# A nanobody against a Pseudomonas DUF469 family protein

This site on a DUF469 family protein from Pseudomonas posed a mixed chemical problem. It placed exposed backbone and acidic side chains, which need polar partners when buried, beside aromatic and aliphatic surfaces that suit hydrophobic ones. All structures and binding effects described here were computed, and none was measured.

Target: MLSSQIQELGFELNLGFKEDLSDEAIDAFLDAFLAEAMDANGLDYVGGDDFGLVCLANRGSVSEEQRATVEAWLKGRNELTTIEVSPLLDAWYPEKPINPAS

Starting nanobody: QVQLQESGGGLVQAGGSLRLSCAVSGSTFSSLLLGWYRQAPGKQREFVASILLSGLTKYRDSVKGRFTISRDNAKNTVYLQMNSLKPEDTAVYYCNAEDLYLARYGNGEDYWGQGTQVTVSS

Numbering runs sequentially along each chain, without an antibody scheme. Each round mutated the binder from the parent, meaning the best design up to that point.

## CDR2 and its neighbours

Round 1 made Leu52→Val + Ala103→Ser, and the binder was predicted to bind much less tightly. Leu52 had rested against the target's Glu12 and Phe51, while Ala103 in CDR3 only grazed target Val46. The variant could not be placed reliably on the target. Valine may have been too short to fill the space, but the paired mutation left the cause open.

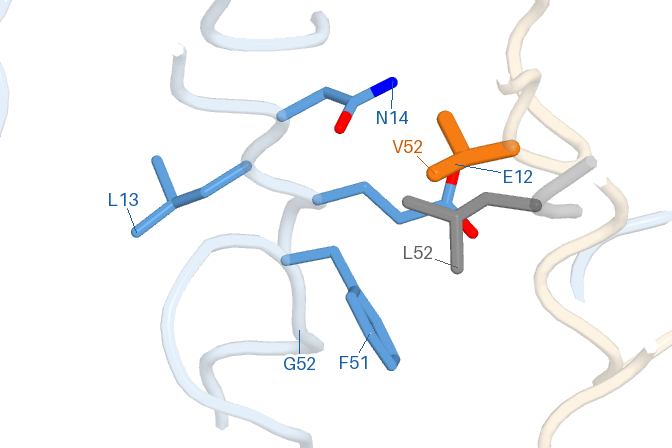
Leu52→Val near target Glu12, Asn14 and Phe51, with the old side chain gray, the new one orange and target residues blue. Each close-up shows one of several predicted models, with close polar atoms joined by dashes; the discussion ignores those that don't recur across predictions.

In round 2, Leu53→Ile left predicted affinity about the same. Isoleucine kept the backbone hydrogen bond and packing with target Glu12, and exchanged target Ala91 for Pro94. Elsewhere, binder Leu56 lost contact with target Leu13, and binder Lys58 lost its hydrogen bond to target Asn14. A backbone bond depends little on side-chain identity, which may explain the tolerance. The parent was retained.

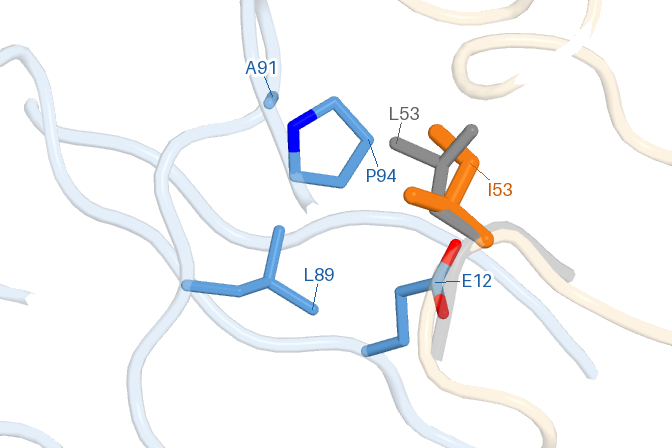
Leu53→Ile near target Glu12, Ala91 and Pro94.

Round 3's Ser54→Asn variant lost a great deal of predicted affinity. Ser54 had hydrogen-bonded to target Glu12 through both backbone and side chain, whereas asparagine gave no dependable binding geometry. A small hydroxyl group suits a nearby carboxylate, and the longer amide probably could not reproduce that fit.

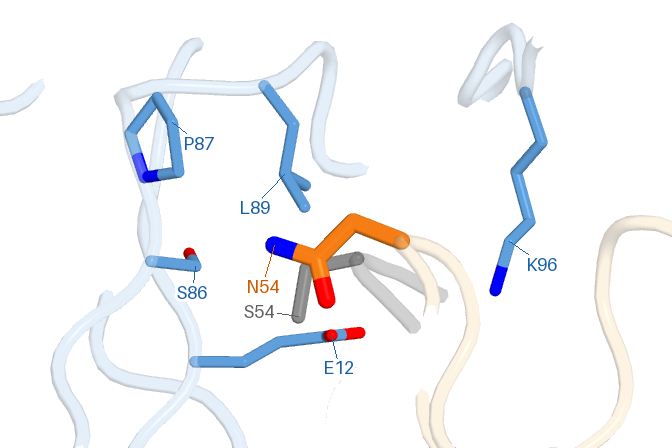
Ser54→Asn near target Glu12, Ser86 and Leu89.

With Thr28→Trp + Lys58→Val in place in round 4, modelled binding fell sharply. Thr28 in CDR1 had made no lasting target contact. Lys58 had formed a salt bridge with the target's Asp50, hydrogen-bonded to its Asn14 and Leu15 backbone, and lain against its Phe51. No convincing complex emerged. Valine lacks lysine's charge and reach, making it the likelier cause, although it was not tested alone.

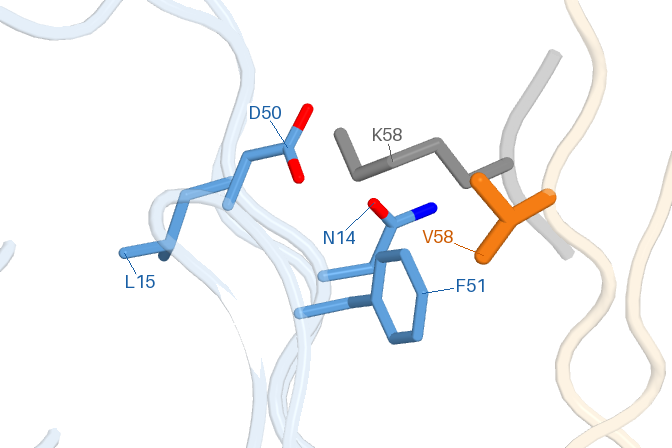
Lys58→Val near target Asn14, Leu15, Asp50 and Phe51.

For Leu33→Thr + Ser54→Arg in round 5, the computed verdict was much worse binding. The mutations made a hydrophobic CDR1 contact with target Phe51 more polar and removed the hydroxyl serving target Glu12. The variant's placement was uncertain. Arginine can pair with glutamate, but it may have been too long here, and the threonine could also have contributed.

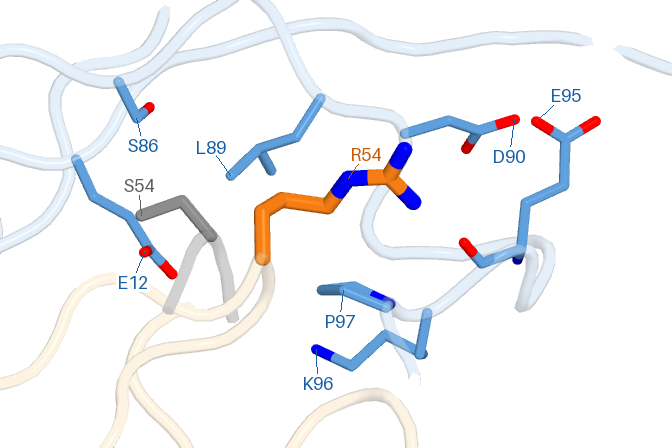
Ser54→Arg near target Glu12, Asp90 and Glu95.

When it came to Leu52→Phe in round 6, predicted binding got worse. The ring kept leucine's contacts with target Glu12 and Phe51 and also reached target Asn14, while binder Ser30 lost touch with target Pro94. The extra bulk may have disturbed the fit despite the added contact.

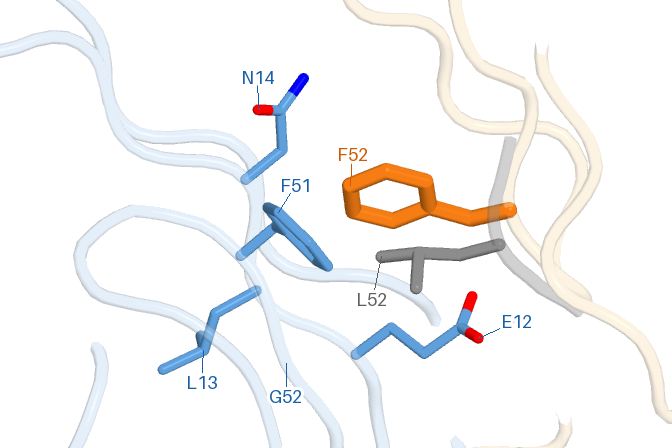
Leu52→Phe near target Glu12, Asn14 and Phe51.

With Leu56→Gln in round 7, the binder was expected to bind far less tightly. Leucine had lain across the target's Glu12, Leu13, Glu84 and Ser86, and glutamine yielded no trustworthy complex. Although these neighbours were mostly polar, leucine probably covered their carbon-rich portions, where an amide would be costly to bury.

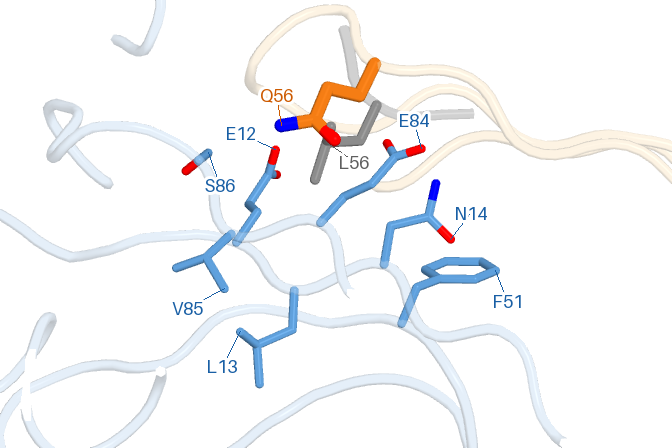
Leu56→Gln near target Glu12, Leu13, Glu84 and Ser86.

In round 8, Ser54→Tyr + Leu100→His severely compromised predicted affinity. Ser54 had bonded to target Glu12, and Leu100 in CDR3 had leaned on the target's Leu53. The variant found no well-defined position. Tyrosine carries its hydroxyl much farther out than serine, and histidine is more polar than leucine, so either could have been responsible.

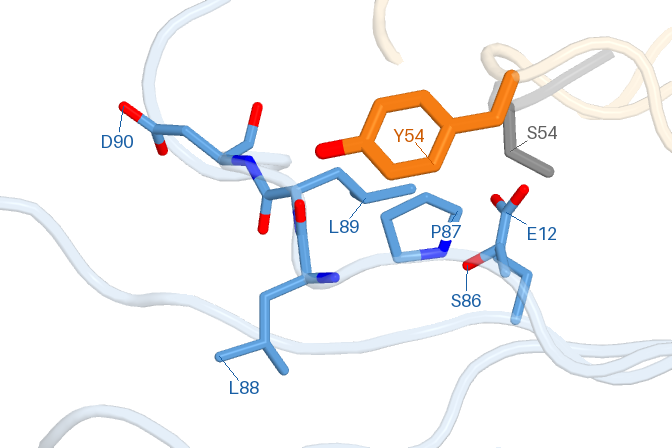
Ser54→Tyr, laid onto the parent's pose, near target Glu12, Ser86 and Leu89.

## CDR1, CDR3 and the target's aromatic residues

Round 9's Leu33→Val + Tyr101→Ile variant gained predicted affinity and became the parent. Val33 still met target Phe51. Tyr101 had contacted target Ala91 and Trp92, whereas Ile101 contacted Ala91 and Tyr93.

The binder also shifted, bringing its Leu100 against target Gly52 and its Leu102 against target Tyr93. Binder Ser30 left target Pro94, and binder Leu56 left target Glu12 and Leu13. The smaller hydrophobic side chains may have let CDR3 settle better, but their contributions could not be separated.

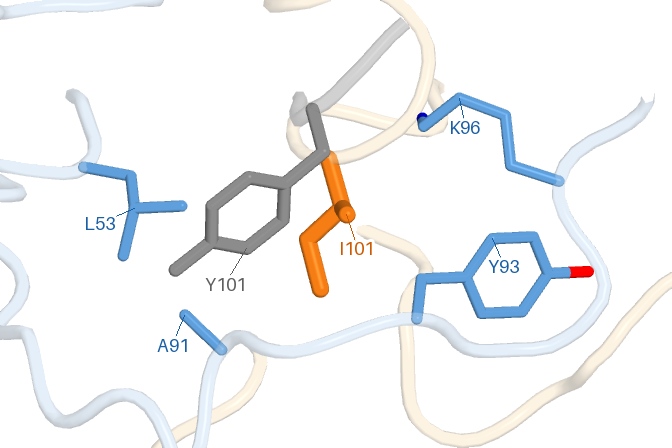
Tyr101→Ile, with the old binder laid onto the new pose, near target Ala91 and Tyr93.

With Ser31→Arg + Leu53→Ala in place in round 10, modelled binding rose, and both mutations were carried forward. Ser31 had lacked a stable contact, while arginine brushed target Trp92 and Tyr93. Ala53 gave up leucine's packing against target Glu12 but kept the backbone hydrogen bond. Arginine can lie favourably along aromatic rings, and alanine may have eased crowding, though these small contact changes did not establish the cause.

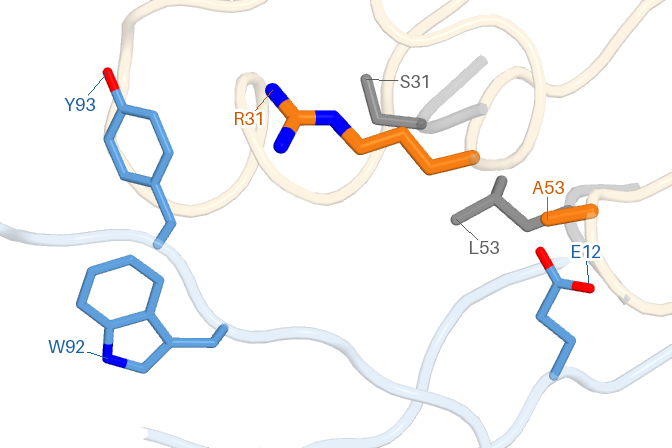
Leu53→Ala + Ser31→Arg near target Glu12, Trp92 and Tyr93.

For Ala53→Leu + Leu102→Ile in round 11, the computed verdict was worse binding. The restored leucine again pressed against target Glu12 and kept the backbone bond, and Ile102 met target Tyr93 as Leu102 had. The contacts did not explain the decline. It was compatible with a preference for alanine at binder position 53, but the branching change at 102 could also have mattered.

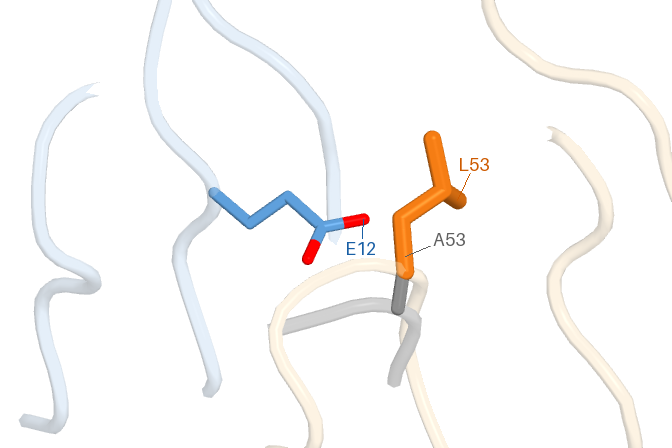
Ala53→Leu beside target Glu12.

## The target's strands and the Pro94 loop

When it came to Leu56→Glu + Thr57→His in round 12, predicted binding got far worse. Binder Leu56 had covered target Glu84 and Ser86, and the backbone of binder Thr57 had bonded to target Asn14. The variant could not be positioned with any certainty. Placing a carboxylate near target Glu84 was probably unfavourable, consistent with the earlier glutamine result, although histidine's effect remained unknown.

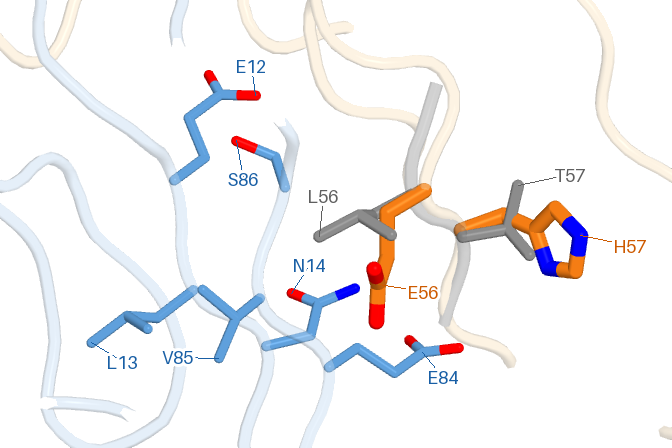
Leu56→Glu + Thr57→His, laid onto the parent's pose, near target Asn14, Glu84 and Ser86.

With Leu52→Gln + Asn107→Trp in round 13, the binder was predicted to bind much less tightly. In this parent, Leu52 lay against target Glu12, Asn14 and Phe51, and Asn107 in CDR3 hydrogen-bonded to target Tyr93. The mutations put a polar group in a hydrophobic contact and a bulky ring in a polar one, and no reliable arrangement resulted.

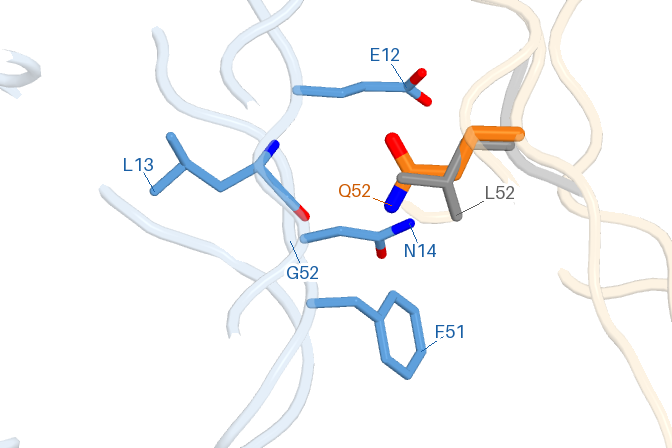
Leu52→Gln, laid onto the parent's pose, near target Glu12, Asn14 and Phe51.

In round 14, Leu52→Gln alone heavily compromised predicted affinity. Glutamine stayed against target Glu12 and gained a hydrogen bond to the backbone of target Leu13, but lost target Asn14 and Phe51. The new bond apparently could not repay the lost hydrophobic packing. This mutation was therefore enough for a large decline without Trp107.

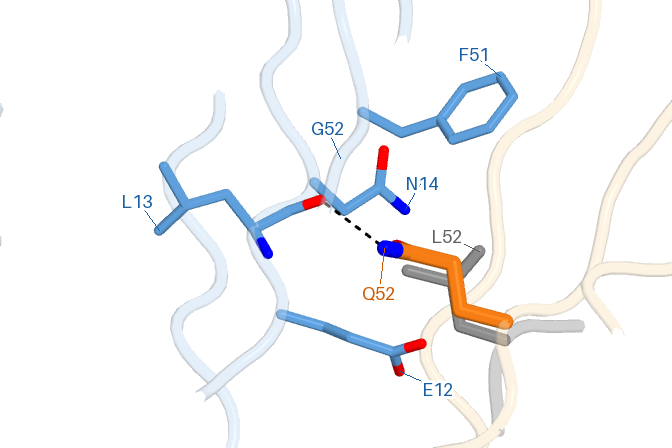
Leu52→Gln near target Glu12, Leu13 and Phe51.

Round 15's Ser30→Gly variant gained predicted affinity and became the parent. Serine had made no persistent contact in the previous parent, and glycine only skimmed target Pro94 and Glu95. However, binder Arg31 now lay against target Trp92 and Pro94, and binder Ala53 reached Pro94, while binder Ile101, Leu102 and Tyr105 left target Tyr93. Glycine's small size and backbone freedom may have let CDR1 fit this loop more closely.

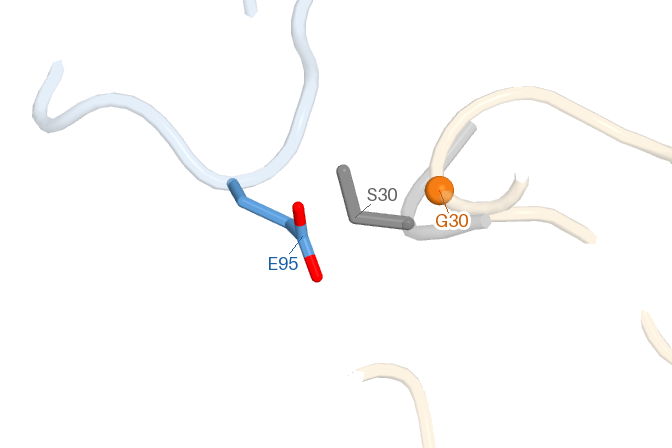
Ser30→Gly near target Glu95.

With Leu52→Ile + Lys58→Phe in place in round 16, modelled binding fell steeply. Leu52 had met target Glu12 and Phe51, and Lys58 had bonded to target Asn14, Leu15 and Asp50. No credible complex was obtained. Phenylalanine could supply neither the salt bridge nor those hydrogen bonds, and isoleucine's different branching may have added to the loss.

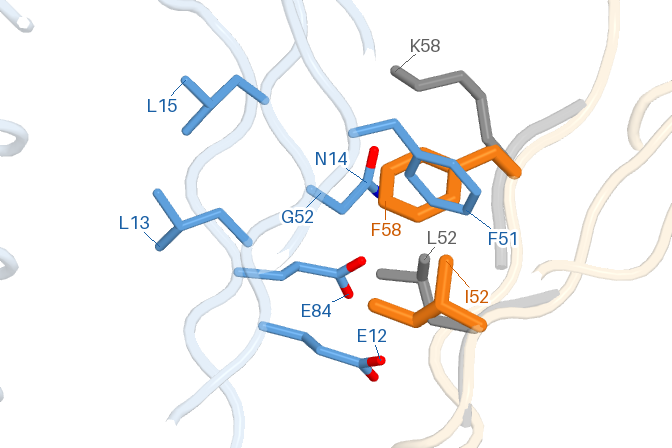
Leu52→Ile + Lys58→Phe, laid onto the parent's pose, near target Asn14, Leu15 and Phe51.

## The whole interface

The best design came from round 15 and carried Ser30→Gly + Ser31→Arg + Leu33→Val + Leu53→Ala + Tyr101→Ile. Its interface was modelled with confidence, and it was predicted to bind far better than the starting nanobody.

Final nanobody: QVQLQESGGGLVQAGGSLRLSCAVSGSTFGRLVLGWYRQAPGKQREFVASILASGLTKYRDSVKGRFTISRDNAKNTVYLQMNSLKPEDTAVYYCNAEDLILARYGNGEDYWGQGTQVTVSS

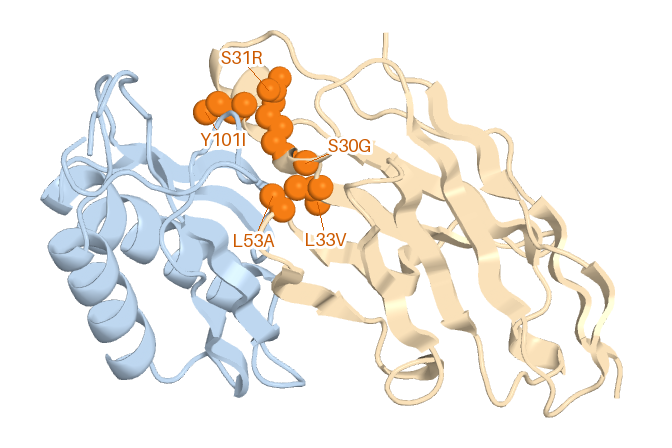
The final complex, with the target pale blue, the binder pale orange and side chains differing from the start as orange spheres.

The predictions favoured a conserved CDR2 core. The binder's backbone at positions 53, 54 and 57 bonded to target Glu12 and Asn14, supported by the small hydroxyl of binder Ser54. Binder Leu52 supplied hydrophobic contact with target Phe51, and binder Leu56 covered the surface around target Leu13 and Glu84. Binder Lys58 offered a long, positive side chain to target Asp50, though it was only ever replaced alongside another mutation.

Around that core, the predictions favoured glycine at binder position 30 and, as pairs, Val33 with Ile101 and Arg31 with Ala53. The target's Trp92 was met by binder Arg31, Ile101, Leu102 and Tyr105. In CDR3, Leu100 covered the target's Val46 and Leu53, and the never-mutated Arg104 formed a salt bridge with target Asp44.

The changes to avoid, according to these predictions, were larger residues at binder position 54, polar ones at 56, polar or bulkier ones at 52 and, more tentatively, loss of the positive charge at 58.